# A nanobody against a DUF982 domain protein

The target was a DUF982 domain-containing protein from Phyllobacteriaceae, and the starting binder was a nanobody. All structures and binding outcomes here were computed, not measured. Numbering runs sequentially along each chain, without an antibody scheme.

Target sequence: MNRGYFSPPVTVALLIDRVGVYRNVLSAEEAARLLVGYWPKKGRAKRFAAMRACLEVGEGRADAKVARAAFIAAVHEAEIYVKD

Starting design: QVQLVESGGGLVQAGGSLRLSCAASGFTISGYLMWWYRQAPGKEREWVAAIDEDGDYTWYADSVKGRFTISRDNAKNTVYLQMNSLKPEDTAVYYCNVLRFSRGGKLSAYWGQGTQVTVSA

In silico complex, binder last:
């Protein structure tokens, strides 16, 4: 399984049990987990494009740079803080 | 044990309609994105539609936009694909799919057996 490492990683602020926690998203695989399992209700229009891009990286059919860009766009749409 | 069972496929003339169902067992769909894919003979499987956990957002491949509608009924643990204005190029086996976390925290895909849709000219 291709993990699709991000260069550089994407650091996002997540709310876990009402506590803000930073996560360094190192790969498309990790991004897909967040998109599937931990995505807020707000800002879901770009969520799908990001999920598809990340999953395709794992299948060897997409470039991790493309998935990284799609993930950042979905993060911004969802108003998740990102440290660039 | 997670199972997805598609039904509702068949033979239909161009311009016609079909409604596919995907009945889930072994888990409740209420917390999951649900997906439809299709695969025509000799072609790679392609994504068709997706719906978010509560049905507020739906997404469609460009080739089916305006003709197909994905929906869900969480009380019946079932996802639907309403297919209108069918064309011969819609001929394929249609699969539903769910992504779930396994015990190791890995994201795993679960597929049904598929249902055949054949659209005659």
């Amino acid at each position: 399984m291709n993990r699709g490492y991000f260069s550089p990683p994407v650091t996002v602020a997540l709310l876990i049990d009402r506590v803000g926690v930073y996560r360094n998203v190192l790969s498309a695989e990790e991004a897909a987990r967040l998109l599937v399992g931990y995505w807020p209700k707000k800002g879901r229009a770009k969520r799908f494009a990001a999920m598809r891009a990340c999953l395709e990286v794992g299948e060897g059919r997409a470039d991790a740079k493309v998935a990284r860009a799609a993930f950042i766009a979905a993060v911004h749409e969802a108003e998740i803080y990102v440290k660039d | 044990q997670v199972q997805l069972v598609e039904s509702g496929g068949g033979l239909v003339q161009a311009g016609g309609s079909l409604r596919l169902s995907c009945a889930a067992s072994g888990f409740t769909i209420s917390g999951y994105l649900m997906w439809w894919y299709r695969q025509a003979p000799g072609k790679e499987r392609e994504w068709v539609a997706a719906i978010d956990e509560d049905g507020d957002y739906t997404w469609y491949a460009d080739s089916v936009k305006g003709r197909f509608t994905i929906s869900r009924d969480n009380a019946k643990n079932t996802v639907y694909l309403q297919m209108n204005s069918l064309k011969p190029e819609d001929t394929a086996v249609y699969y539903c799919n769910v992504l779930r976390f396994s015990r190791g925290g890995k994201l795993s895909a679960y597929w049904g057996q598929g249902t055949q849709v054949t659209v005659s000219a």

The nanobody sat against a largely helical surface. Its L33 and W35 in CDR1, framework W47, and A50 and W59 in CDR2 gathered around target F48 and the nearby R47, M51 and R52. The acidic CDR2 run of D52, E53 and D54 formed salt bridges with target K41, R44 and R47. From CDR3, F101 and L107 reached the target helix carrying A32, R33, V36 and G37. Each round made substitutions in the current lead, the best binder so far.

## Round 1: A50V and K106D

Binder A50 rested against target F48, while K106 had no lasting contact. The variant lost to the starting design on predicted affinity. V50 still met F48, but D106 lay near target E29, and binder D52 lost its salt bridge to target R44. Repulsion between D106 and E29 was a plausible cause, though the valine may have contributed.

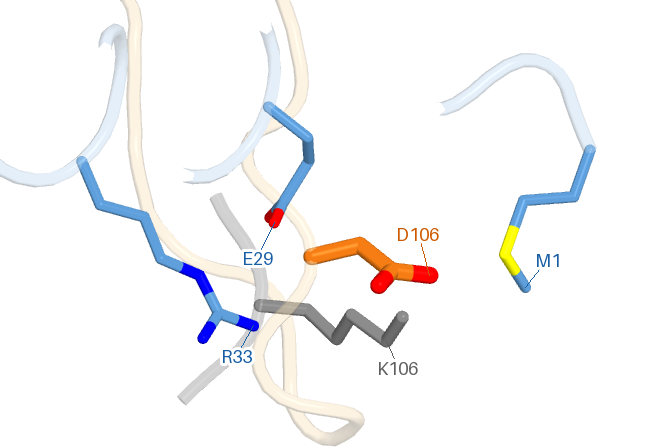
K106D near target E29 and R33, with the old side chain gray, the new one orange and target residues blue. In every panel, a dashed line is a polar contact in that particular model; the text counts only contacts that most of the models share.

## Round 2: L107N

Binder L107 lay against target A32 and V36. With asparagine there, predicted binding was greatly weakened. The variant could not be placed reliably, but a polar amide was probably a poor replacement for leucine on this small hydrophobic patch.

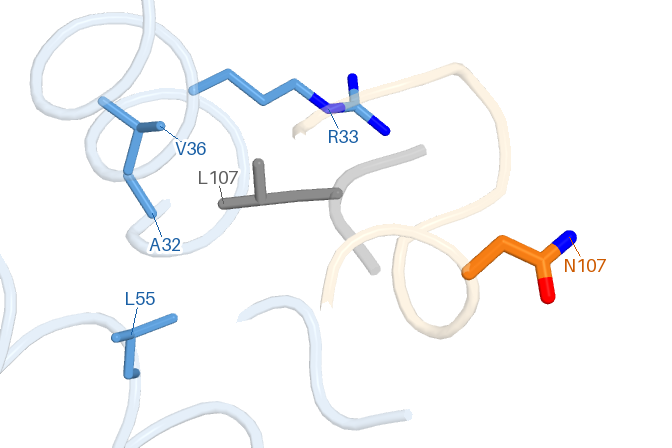
L107N overlaid on the earlier design's pose, beside target A32, R33, V36 and L55.

## Round 3: A50F and E53R

Binder A50 touched target F48, and E53 paired with target R44 and R47. Changing both severely impaired modelled binding, and no dependable pose emerged. An arginine facing two arginines could have been responsible, as could a bulky ring in an alanine's space.

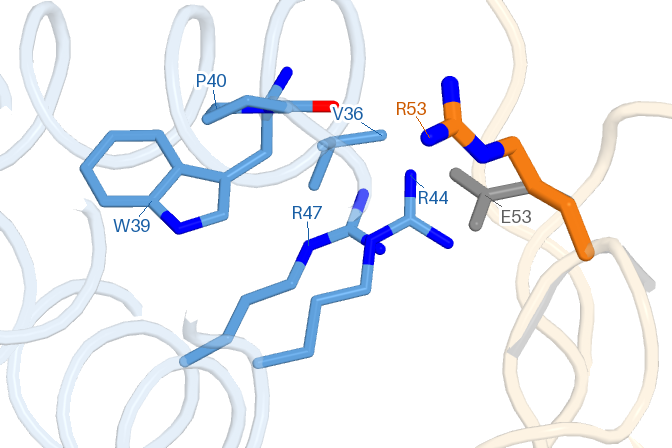
E53R overlaid on the earlier design's pose, near target R44 and R47.

## Round 4: L33S

In CDR1, L33 contacted target R47 and M51. Serine was expected to make binding weaker. It touched target F48 instead, the bridge from binder D52 to target R44 disappeared, and binder R45 came near the like-charged target R61. Serine likely offered too little nonpolar surface to cover M51.

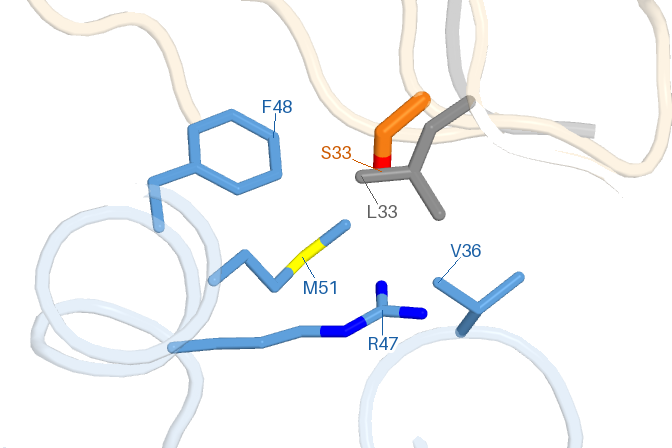
L33S among target V36, R47, F48 and M51.

## Round 5: L33V and F101L

Binder L33 met target R47 and M51, while F101 lay over target R33 and G37. Predicted affinity went up, and this variant became the current lead. V33 contacted target F48 and M51, L101 kept R33, and binder W35 gained target L55. Unlike serine, valine preserved hydrophobic contact with M51, although the gain could have come from either substitution.

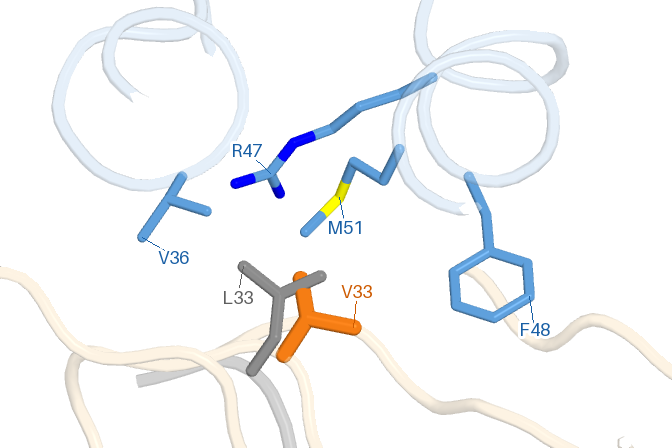
L33V with target V36, R47, F48 and M51.

## Round 6: D52L and G105S

Binder D52 formed a salt bridge with target R44, and G105 only grazed target R33. This pair weakened the predicted interaction. L52 leaned on R44 without balancing its charge, binder E53 lost its own bridge to R44, and binder W59 lost its hydrogen bond to the target A45 backbone. S105 still grazed R33, so the disrupted CDR2 network seemed the likelier cause.

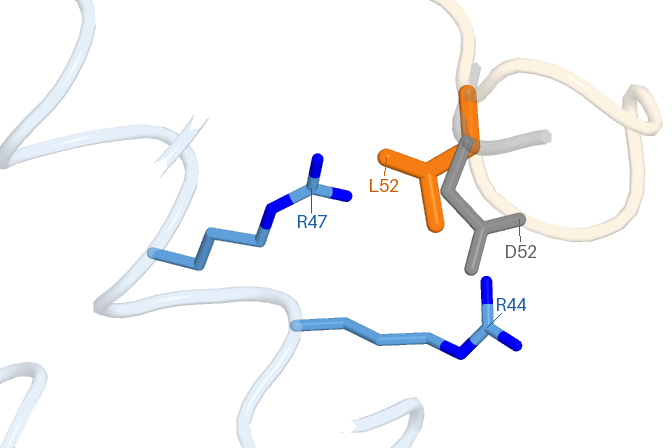
D52L beside target R44 and R47.

## Round 7: L99V and A109R

In CDR3, L99 touched target V36, while A109 made no consistent contact. This variant beat the current lead on predicted affinity, and both substitutions were carried forward. V99 met target L55, R109 formed a salt bridge with target E59, and binder L107 added target R33. The new charge pair was an attractive explanation, though repacking may also have helped.

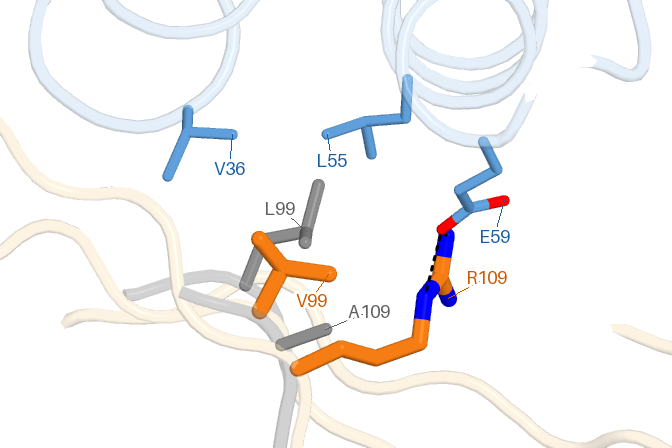
L99V and A109R with target V36, L55 and E59.

## Round 8: R109Y

Binder R109 was paired with target E59. When tyrosine took its place, modelled binding weakened. Y109 settled against target L55, and binder Y57 lost a hydrogen bond to the target G43 backbone. This single substitution suggested that the salt bridge was worth more here than aromatic packing.

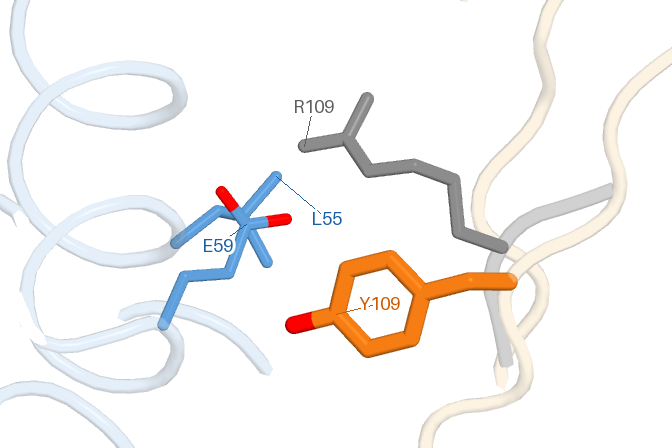
R109Y near target L55 and E59.

## Round 9: V99D and G105L

Binder V99 contacted target L55, and G105 now made a backbone hydrogen bond to target R33. Replacing both impaired predicted binding. D99 stayed against L55, probably an uncomfortable place for a carboxylate, while L105 traded the hydrogen bond for contact with target Y38. Binder D52 also lost its bridge to target R44, so the cost could not be assigned to one site.

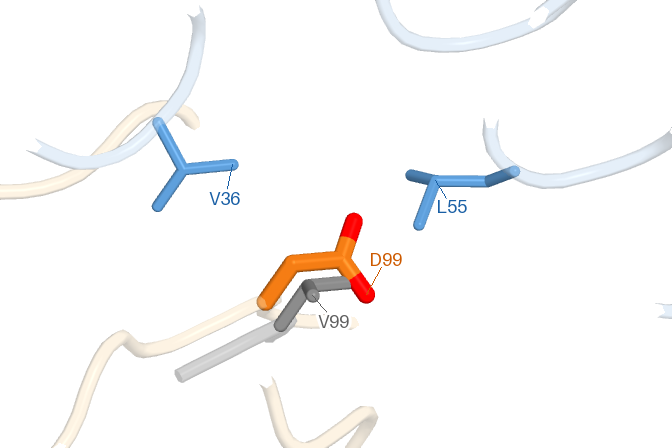
V99D beside target V36 and L55.

## Round 10: L101I and L107E

Binder L101 lay against target R33 and Y38, and L107 covered target A32, R33 and V36. The pair was expected to make binding far weaker, and its placement was uncertain. Given the asparagine result, I suspected the charge at hydrophobic position 107, although the isoleucine was never tested alone.

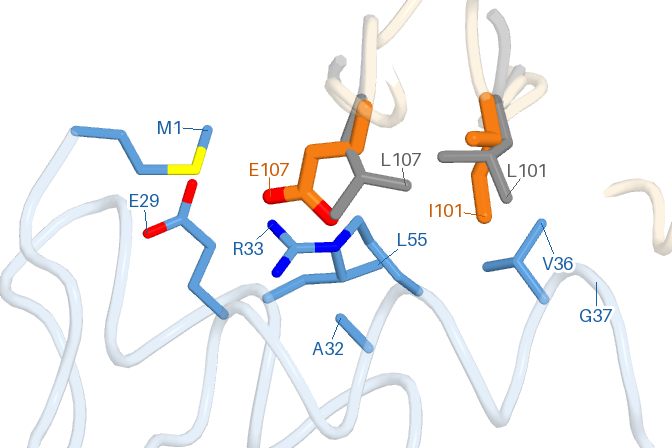
L107E and L101I with target residues including A32, R33, V36 and G37.

## Round 11: L101E and L107Y

The same two binder leucines, which shared target R33, became glutamate and tyrosine. Computed affinity fell sharply. E101 found no stable partner, while Y107 kept R33 and V36 but lost A32, and contacts around target F48 rearranged. Lost packing at 101 and an oversized ring at 107 were both plausible causes.

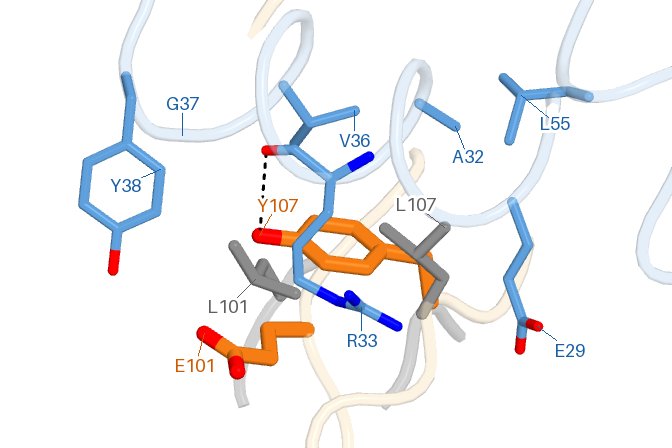
L107Y and L101E with target residues including A32, R33, V36 and Y38.

## Round 12: W35M

Binder W35 spanned target F48, M51, R52 and L55. Methionine strengthened the predicted interaction and was kept in the current lead. M35 retained only F48, so the contacts did not explain the gain. Perhaps a slimmer, more flexible side chain let the surfaces settle together.

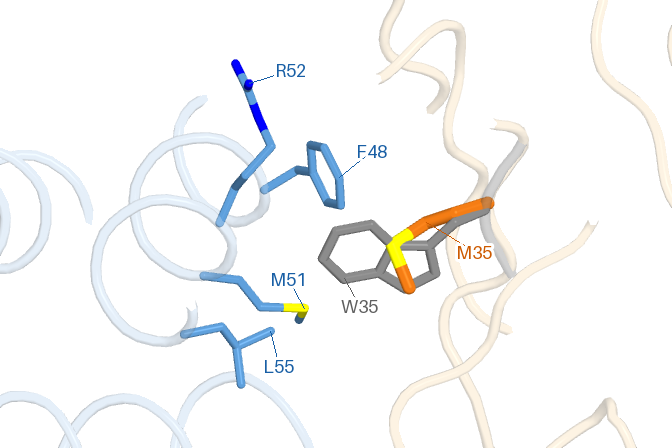
W35M facing target F48, M51, R52 and L55.

## Round 13: E53K and W59V

Binder E53 bridged target R44 and R47, while W59 touched target F48 and hydrogen-bonded to the A45 backbone. The variant lost heavily on predicted affinity. K53 had no steady partner, V59 kept F48 without the hydrogen bond, and binder M35 and W47 slipped off F48. Reversing the charge and removing the indole could each have hurt.

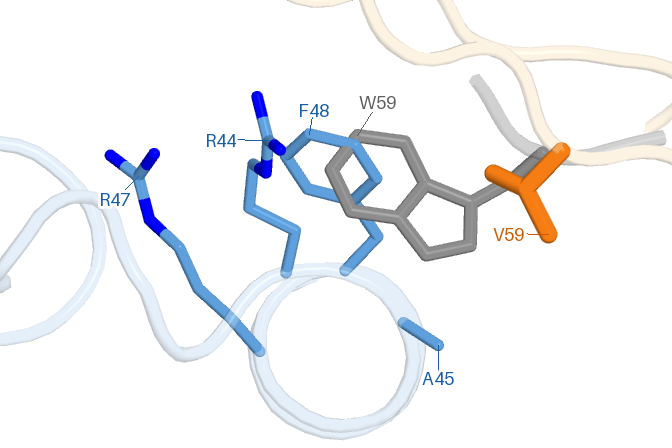
W59V near target R44, A45, R47 and F48.

## Round 14: E53K and V99N

Binder E53, partner of target R44 and R47, again became lysine, while V99, against target L55, became asparagine. With both introduced, modelled binding was much weaker. K53 was again unengaged, and N99 remained beside L55. Binder D52 picked up target R47, but binder Y57 and G105 lost backbone hydrogen bonds. The recurring loss implicated a positive charge at 53, without clearing the asparagine.

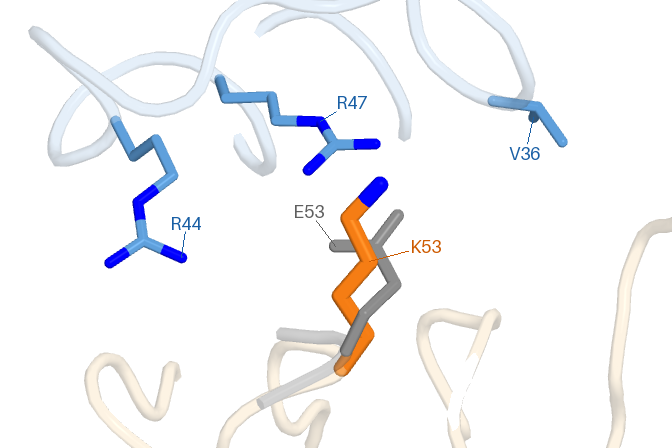
E53K with target V36, R44 and R47.

## Round 15: G105S

Binder G105 hydrogen-bonded through its backbone to target R33. Serine had essentially no net effect on predicted binding, and the current lead kept glycine. The bond survived, as suited a main-chain interaction. This also pointed toward D52L as the source of the loss in round 6.

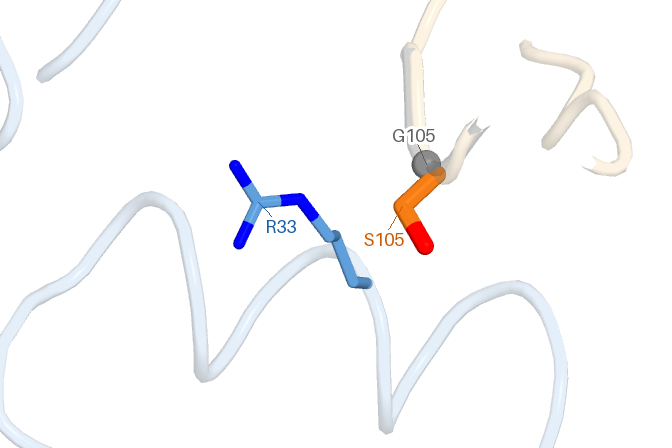
G105S beside target R33.

## Round 16: E53W and R109Y

Binder E53 paired with target R44 and R47, and R109 with target E59. Two aromatics in their place were expected to weaken binding. W53 lay along target K41 and R44, Y109 hydrogen-bonded to E59, and binder D52 and D54 gained bridges to target R47 and R44, respectively. These may have partly compensated. R109Y alone had already cost predicted affinity, so the tryptophan's share was unclear.

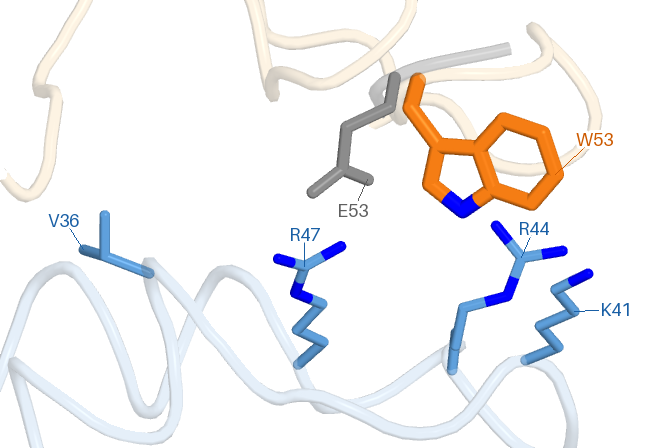
E53W among target V36, K41, R44 and R47.

## Round 17: E53I and L107M

Binder E53 held target R44 and R47, and L107 sat on target A32, R33 and V36. Predicted affinity dropped steeply. I53 merely brushed target K41 and R44, while M107 exchanged V36 for target L55. Losing the salt bridges and losing leucine's fit could both have mattered.

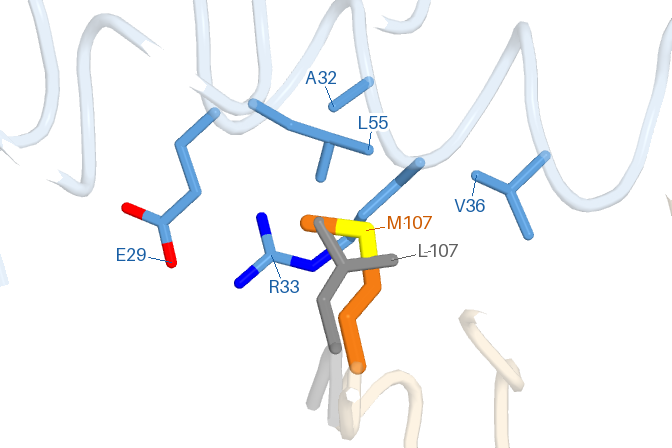
L107M with target E29, A32, R33, V36 and L55.

## What this target wants

The best design was the round 12 variant, carrying L33V, W35M, L99V, F101L and A109R. It was predicted to bind far better than the start, with a confidently modelled interface.

Final design: QVQLVESGGGLVQAGGSLRLSCAASGFTISGYVMMWYRQAPGKEREWVAAIDEDGDYTWYADSVKGRFTISRDNAKNTVYLQMNSLKPEDTAVYYCNVVRLSRGGKLSRYWGQGTQVTVSA

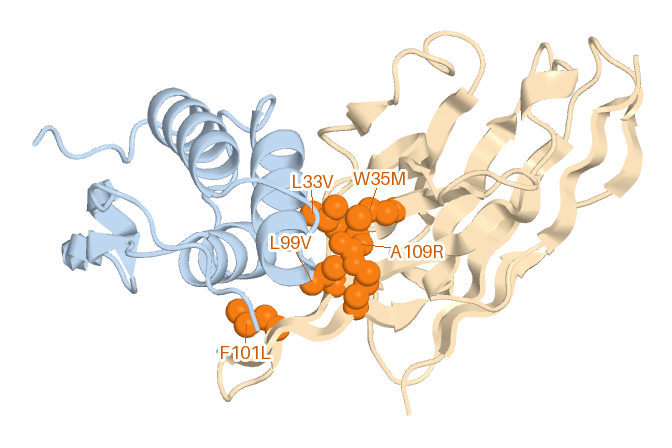
The final complex, with the target pale blue, the binder pale orange and side chains changed from the start as orange spheres.

The predictions favored moderately sized hydrophobic side chains against the target helices: binder V33 and M35 at target F48, V99 at target L55, L101 at target R33 and Y38, and especially L107 over target A32 and V36. Binder W47, A50 and W59 completed the packing around F48, while Y57 and W59 hydrogen-bonded to the target loop backbone from G43 to A45. Binder position 105 accepted glycine or serine.

Around that core, the predictions favored complementary charges, with binder D52 and E53 facing the basic patch of target R44 and R47, and binder R109 reaching target E59. They argued against polar or charged residues at the hydrophobic binder positions, particularly 107, against removing or reversing the acidic charges at 52 and 53, and, more tentatively, against placing an acid near target E29.